Client: The target is a DUF1292 domain-containing protein from Paenibacillus: MMKYGAEHEEHQFDLKFREAEERGQWRDLYLDLTFKAGQAQPEDLEDPSVLVICNQHGDIVQIVLHDGGCDCEFQFTPMEKAQIEDFVAKHVSV

The starting design is a 66-residue minibinder: NLLFRRRRYGVRTILRTILEYLKMMGDKEAIQIAETELEEIKEEVKEDEEAKRLEEEILKIIKEIQ

Predicted structure:
């Protein structure tokens, strides 16, 4: 995960599908996120989770890190996004 | 307030999603979706300078596609 303008780290996660919500043309997937053992969670990230926004065709359009169910200043790295995309492809029916 | 119920994430995330979708698809269907979404969040965009910048970027891409 990385902050804008800060040094970043690559993290490994355990992901669980929590729920999906239809929102007009979009399908929002909410995932629970747990850091794997031995991974250091950033100090100012308290309650991480994942929002995956899909279009009506099931394509992933955006992957957003949430803190406490809201947008935050952290972003996933490209490798972390690939991890999430793989999870969605294998474990989530869209 | 209906806006709170729909604001699991902020207006900037909505705008960035629209921007990425237009870059991915680049077709008339994507433009229709983008314009519909922009209208729904119009008042929220007015209150946020970064959102205004993102909206301008979206409108430029729409013109380039058309």
């Amino acid at each position: 995960m990385m902050k804008y303008g800060a040094e970043h780290e690559e993290h490994q996660f355990d992901l669980k599908f929590r729920e999906a919500e239809e929102r007009g043309q979009w399908r929002d997937l909410y995932l629970d996120l747990t850091f794997k053992a031995g991974q250091a969670q950033p100090e100012d990230l308290e309650d991480p989770s994942v929002l995956v926004i899909c279009n009506q065709h099931g394509d992933i359009v955006q992957i957003v890190l949430h803190d406490g169910g809201c947008d935050c200043e952290f972003q996933f790295t490209p490798m972390e996004k690939a991890q999430i995309e793989d999870f969605v492809a294998k474990h989530v029916s869209v | 307030n209906l806006l709170f119920r729909r604001r699991r994430y902020g207006v900037r995330t909505i705008l960035r999603t629209i921007l990425e979708y237009l870059k991915m698809m680049g077709d008339k269907e994507a433009i229709q979706i983008a314009e519909t979404e922009l209208e729904e969040i119009k008042e929220e965009v007015k209150e946020d300078e970064e959102a205004k910048r993102l909206e301008e970027e979206i409108l430029k891409i729409i013109k380039e596609i058309q």

Where does it sit?

Consultant: On the target's strands, around Trp26, Leu51, Ile53 and Val61, and on nearby loops, including Asp71. The binder uses its N-terminal loop and two helices. All structures and effects on binding here are computed rather than measured.

Client: The first round pairs L2N with R8G, both in the binder's loop. What happens?

Consultant: Leu2 has no lasting contact, while Arg8 forms a salt bridge with target Glu19 and rests on Tyr30. Predicted binding is improved, and both substitutions are carried forward. Asn2 makes no lasting contact either, but Gly8 hydrogen-bonds to target Asp71, backbone to backbone. Glycine's flexibility may allow that approach, though neither substitution is tested alone.

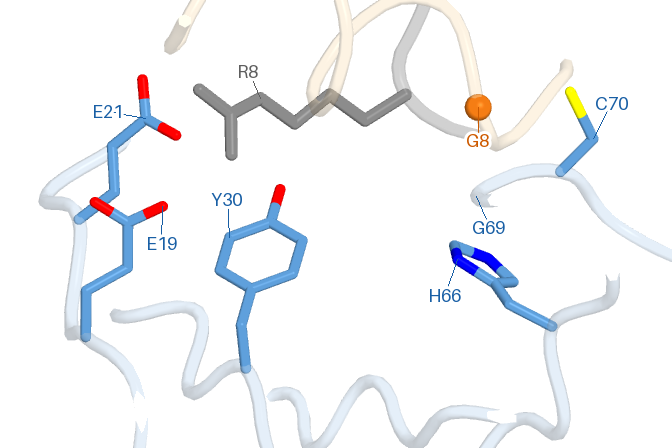
R8G near target Glu19, Tyr30 and His66, with the old side chain gray, the new residue orange and target residues blue. Dashes in these pictures mark polar contacts in a single prediction; some don't hold up in repeat predictions, and the text doesn't count them.

Client: What about E37L, in the second helix?

Consultant: Glu37 lies against target Trp26 and hydrogen-bonds to it. The variant is expected to be a weaker binder than the best design so far. Leu37 loses touch with the target and the pose shifts, probably because leucine cannot accept a hydrogen bond from the indole NH.

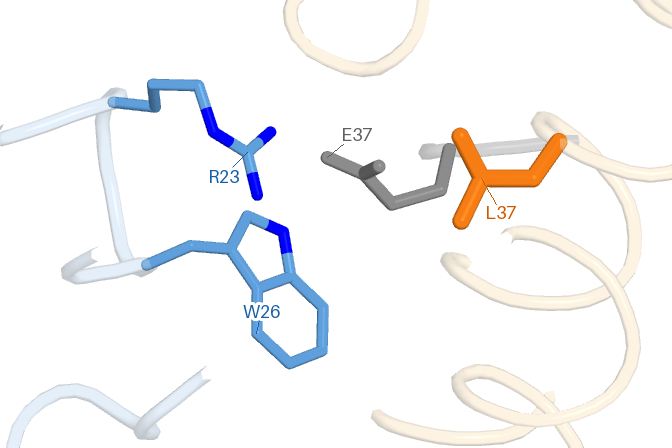
E37L beside target Arg23 and Trp26.

Client: And E37L together with Y9H?

Consultant: Besides Glu37, this replaces the loop's Tyr9, which hydrogen-bonds to target Arg23 and Asp28 and packs against Arg23, Leu51 and His66. The calculation disfavors the pair. His9 keeps only Leu51, perhaps lacking tyrosine's reach, and Leu37 is again out of contact. Since E37L is unfavorable alone, histidine's share is unclear.

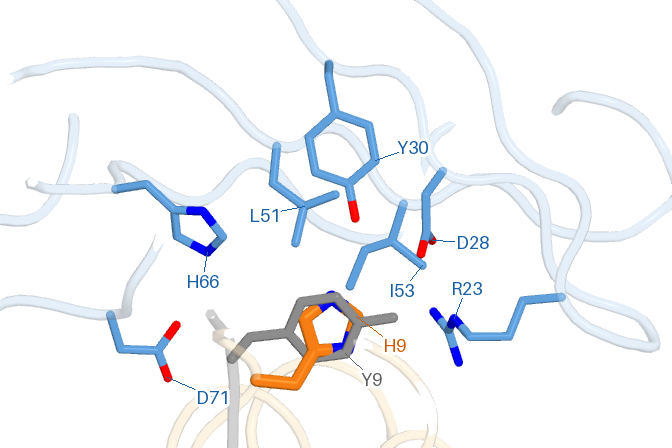
Y9H among target Arg23, Asp28, Leu51 and His66.

Client: How does E20Y fare, in the first helix?

Consultant: Glu20 only grazes target Val61 and Gln62. Predicted binding is essentially unchanged, so the substitution is not kept. Tyr20 packs against target Trp26 and Val61 and hydrogen-bonds to Asn55, but the pose moves and binder Thr17 leaves target Ile53 and Val61. Gains and losses seem to cancel.

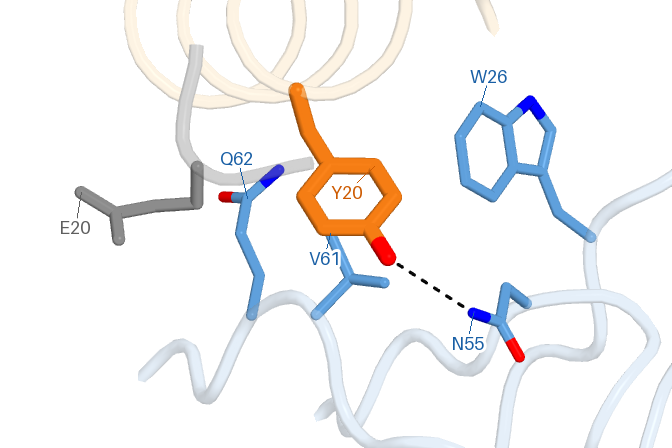
E20Y with target Trp26, Asn55, Val61 and Gln62.

Client: And E20N at the same position?

Consultant: It replaces the same loosely engaged glutamate. This design is expected to be a stronger binder and becomes the best design so far. Asn20 rests on target Val61 and hydrogen-bonds to its backbone. A short, neutral amide apparently fits this strand without the rearrangement seen with tyrosine.

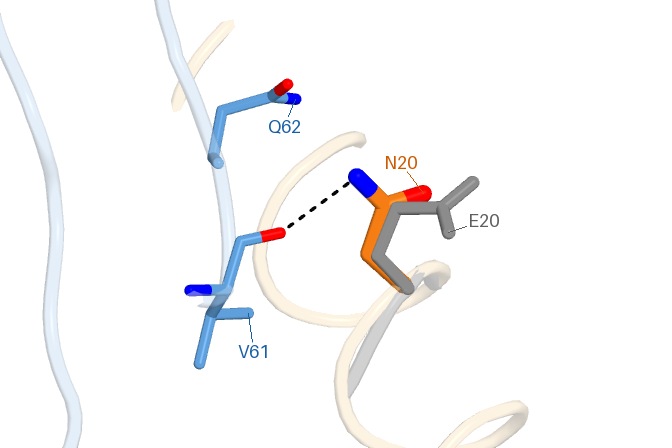
E20N next to target Val61 and Gln62.

Client: The next round combines R16A and I33Y.

Consultant: Arg16, in the first helix, brushes target Gln62, and Ile33, in the second, sits against Gln25. Predicted binding is sharply reduced. Ala16 still brushes Gln62, while Tyr33 packs against and hydrogen-bonds to target Trp26, which binder Glu37 loses. The ring may displace a useful partner, although removing the arginine could also matter.

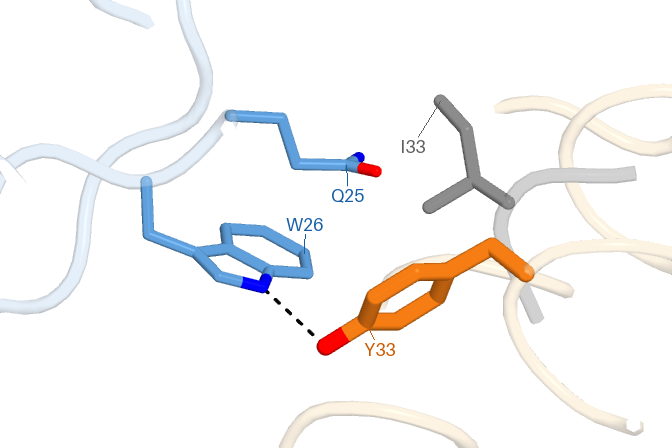
I33Y beside target Gln25 and Trp26.

Client: What does I33N do alone?

Consultant: It replaces the isoleucine against target Gln25, and the calculation disfavors it. Asn33 keeps that contact and adds a hydrogen bond, so the contacts do not explain the result. Possibly a compact hydrophobic side chain suits this spot better.

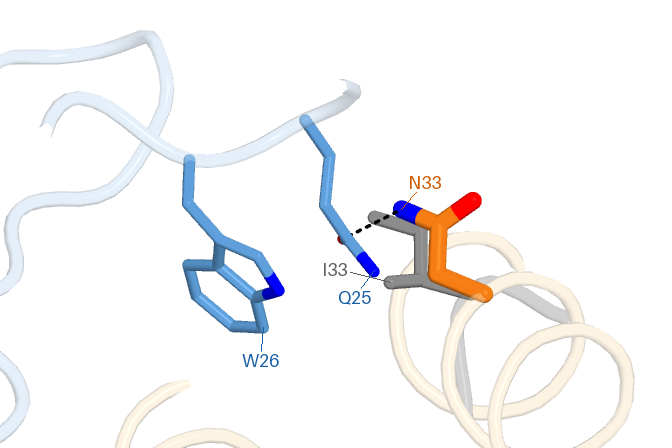
I33N near target Gln25 and Trp26.

Client: What about G10T with M24E?

Consultant: The backbone of Gly10, in the loop, hydrogen-bonds to target Asp71, and Met24, in the first helix, covers Val61. A weaker binder is expected. Thr10 keeps the backbone bond and adds a side-chain one, whereas Glu24 merely skims target Ile60. Lost hydrophobic cover is a plausible cause, but the substitutions are not separated.

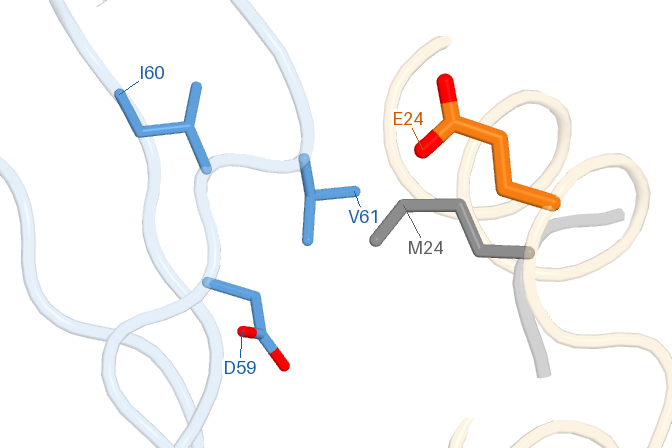
M24E near target Asp59, Ile60 and Val61.

Client: And G8I with T13I?

Consultant: Both old residues hydrogen-bond to target Asp71, Gly8 through its backbone and Thr13 from the first helix. The calculation strongly disfavors the pair. Ile8 makes no lasting contact, and Ile13 only packs against target Val64 and Asp71. The pose shifts, and binder Tyr9 loses its bonds to target Arg23 and Asp28. The polar links to Asp71 probably help position the loop.

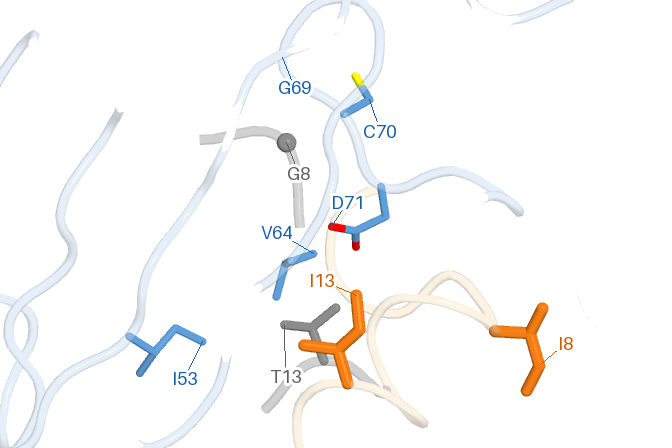
T13I and G8I with target Ile53, Val64, Cys70 and Asp71.

Client: What comes of R7K?

Consultant: Arg7, in the loop, forms salt bridges with target Glu19 and Glu21 and leans on Tyr30. Predicted binding stays about the same, and arginine remains. Lys7 only skims target Tyr30, His66 and Gly69, suggesting that those salt bridges contribute little, as is common for exposed ones.

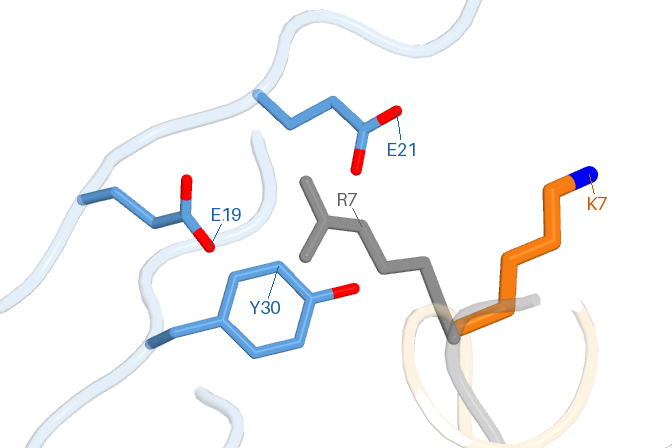
R7K near target Glu19, Glu21 and Tyr30.

Client: And F4L, nearer the N-terminus?

Consultant: Phe4 has no persistent contact with the target. The variant is expected to be a much stronger binder and is now the best design so far. Leu4 packs against target Trp26 and Ile53, and the backbones of binder Leu3 and Leu4 hydrogen-bond to target Arg23. Binder Asn2 reaches target Gly24, and binder Arg6 pairs with target Glu21, although binder Tyr9 releases Arg23. Leucine seems to fit a hydrophobic patch that phenylalanine does not, anchoring the whole segment.

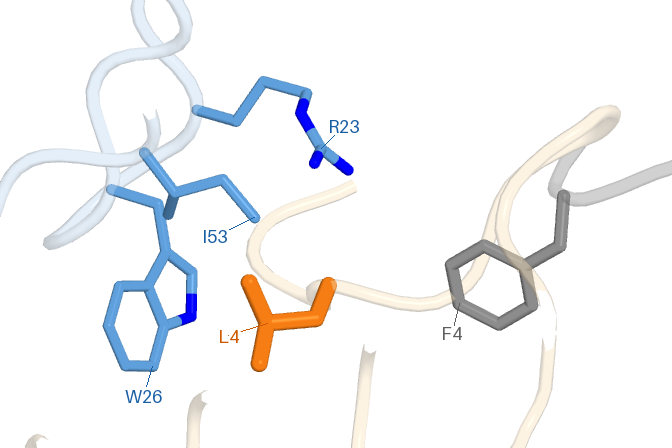
F4L with target Arg23, Trp26 and Ile53, the old binder overlaid on the new pose.

Client: What if N2L restores the original leucine?

Consultant: Asn2 now lies against target Gly24. Predicted binding is greatly reduced. Leu2 finds no stable partner, binder Leu3 loses target Arg23, and binder Leu4 leaves Trp26 and Ile53. The anchor thus appears to depend on position 2 as well.

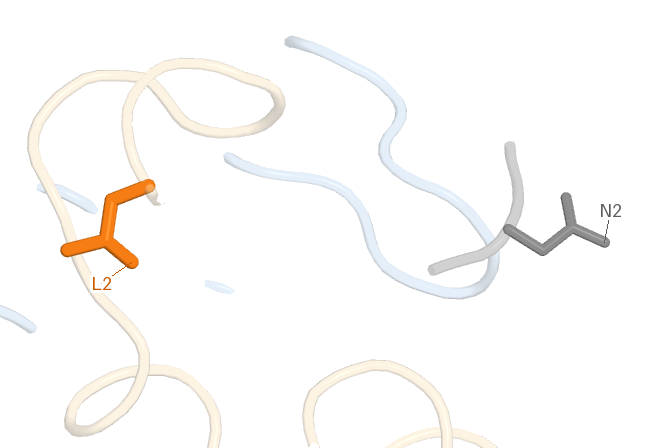
N2L, with the old binder overlaid on the new pose.

Client: How about N2S with E37R?

Consultant: Asn2 touches target Gly24, and Glu37 hydrogen-bonds to Trp26. This pair is heavily disfavored by the calculation. Ser2 is out of contact, Arg37 hardly reaches Trp26, and the Leu4 anchor comes loose again. Arginine cannot replace glutamate as an acceptor, but either substitution could be responsible.

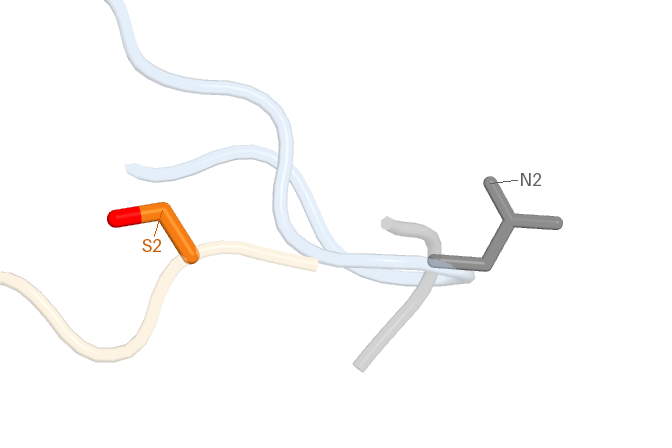
N2S, with the old binder superimposed on the new pose.

Client: The next round is L4Y with G8S.

Consultant: Leu4 holds target Arg23, Trp26 and Ile53, and Gly8 bonds to the backbone of Asp71. A far weaker binder is expected. Tyr4 makes no lasting contact, and Ser8 only brushes Asp71 and nearby target residues. Like phenylalanine, tyrosine may be too bulky for the patch, though losing glycine could contribute.

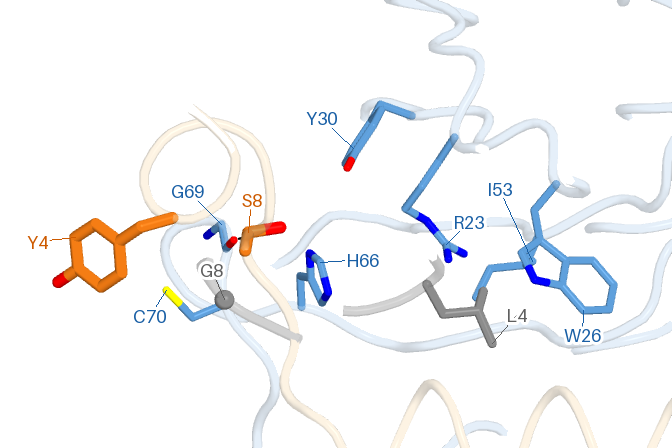
G8S and L4Y with target Arg23, Trp26, Tyr30, Ile53 and Gly69.

Client: And N2D with G10E?

Consultant: Asn2 rests on target Gly24, and Gly10's backbone bonds to Asp71. Predicted binding is reduced by a wide margin. Asp2 is disengaged, Glu10 presses against target Asp71, the pose shifts, and binder Leu4 leaves its patch. Repulsion between carboxylates is a likely contributor, alongside the loss of Asn2.

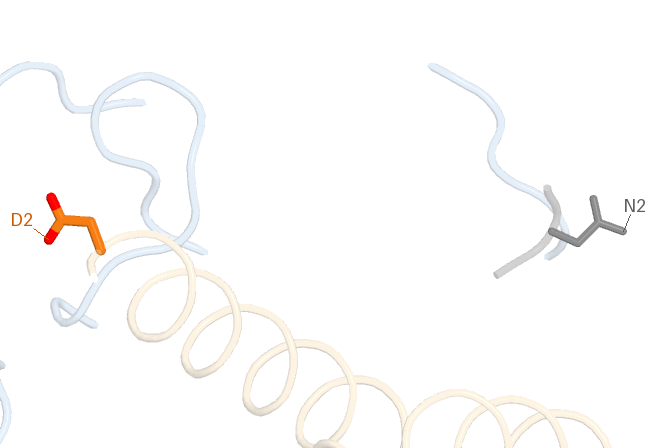
N2D, with the old binder laid over the new pose.

Client: What about L4Y with I33T?

Consultant: Leu4 contacts target Arg23, Trp26 and Ile53, while Ile33 meets Gln25. The calculation strongly disfavors this combination. Thr33 hydrogen-bonds to target Gln25 and packs against it and Trp26, but Tyr4 is again detached. The missing leucine probably dominates, though this round cannot show that.

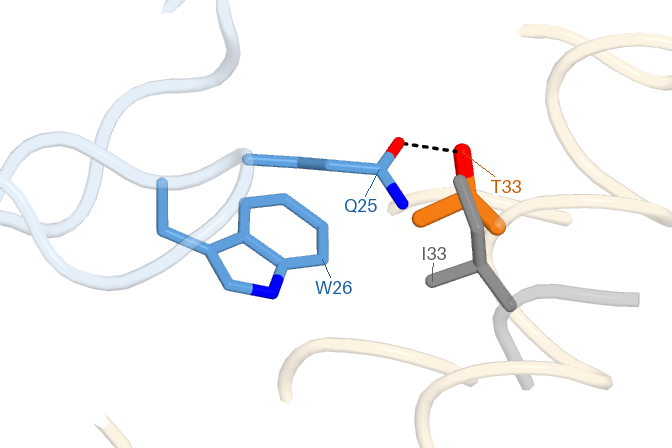
I33T beside target Gln25 and Trp26.

Client: How does Y21Q do, in the first helix?

Consultant: Tyr21 packs against target Trp26 and Val61. The variant is expected to be a weaker binder. Gln21 keeps Trp26 and hydrogen-bonds to target Asn55, but gives up Val61, and binder Leu4 loses target Trp26. The aromatic ring may support the hydrophobic cluster in a way an amide cannot.

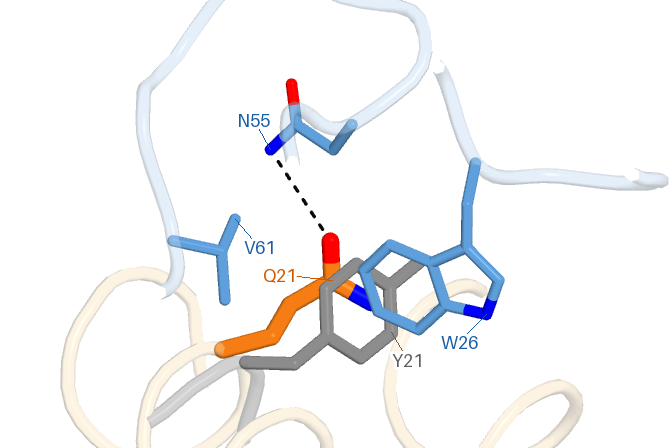
Y21Q among target Trp26, Asn55 and Val61.

Client: And L3F with L4M?

Consultant: Both leucines bond to target Arg23 through their backbones, and Leu4 also packs against Trp26 and Ile53. Predicted binding is greatly reduced. Neither Phe3 nor Met4 holds a contact. Hydrophobicity alone appears insufficient, so shape may matter at one or both positions.

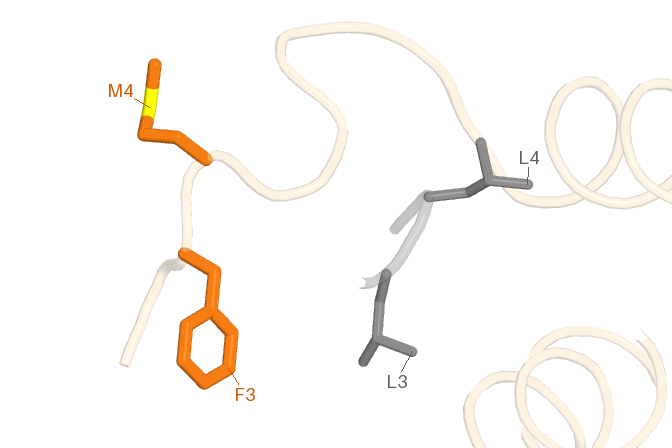
L4M and L3F, with the old binder overlaid on the new pose.

Client: What does L4Q do by itself?

Consultant: It replaces the leucine on target Arg23, Trp26 and Ile53. A much weaker binder is expected. Gln4 has no lasting contact, and binder Asn2 and Leu3 detach too. A polar amide presumably suits the patch poorly, which supports leucine's role as the anchor.

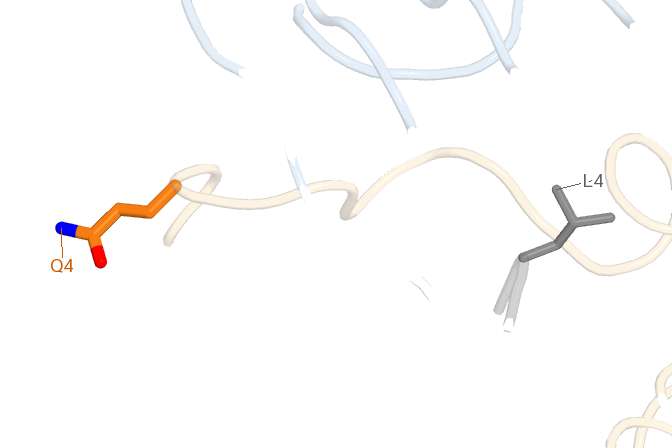
L4Q, with the old binder superimposed on the new pose.

Client: Which design is best overall?

Consultant: The one carrying L2N, F4L, R8G and E20N: NNLLRRRGYGVRTILRTILNYLKMMGDKEAIQIAETELEEIKEEVKEDEEAKRLEEEILKIIKEIQ

It is expected to be a much stronger binder than the starting design, and its interface is predicted with confidence.

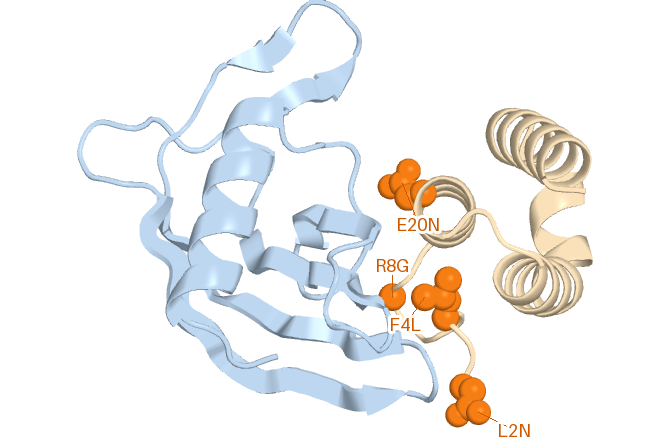
The final complex, with the target pale blue, the binder pale orange and side chains that differ from the start as orange spheres.

Client: So what does this target want from a binder?

Consultant: The predictions favor covering target Trp26, Ile53 and Val61 with well-fitted hydrophobic side chains. On the binder, that means leucine at position 4, supported by Asn2, together with Tyr21 and probably Met24. Around this core they favor a short amide at 20 for the backbone of target Val61, an acceptor such as Glu37 for Trp26, and isoleucine at 33 against Gln25.

With less certainty, since these positions change only in pairs, they favor keeping binder Tyr9 against target Asp28, Leu51 and His66, and binder Gly8, Gly10 and Thr13 bonded to target Asp71. Position 7 tolerates arginine or lysine.

They argue against aromatic or polar residues at 4, replacing Asn2, and probably placing an acid beside target Asp71. An added hydrogen bond is no guarantee of better predicted binding, especially when it costs hydrophobic packing or loosens the N-terminal anchor.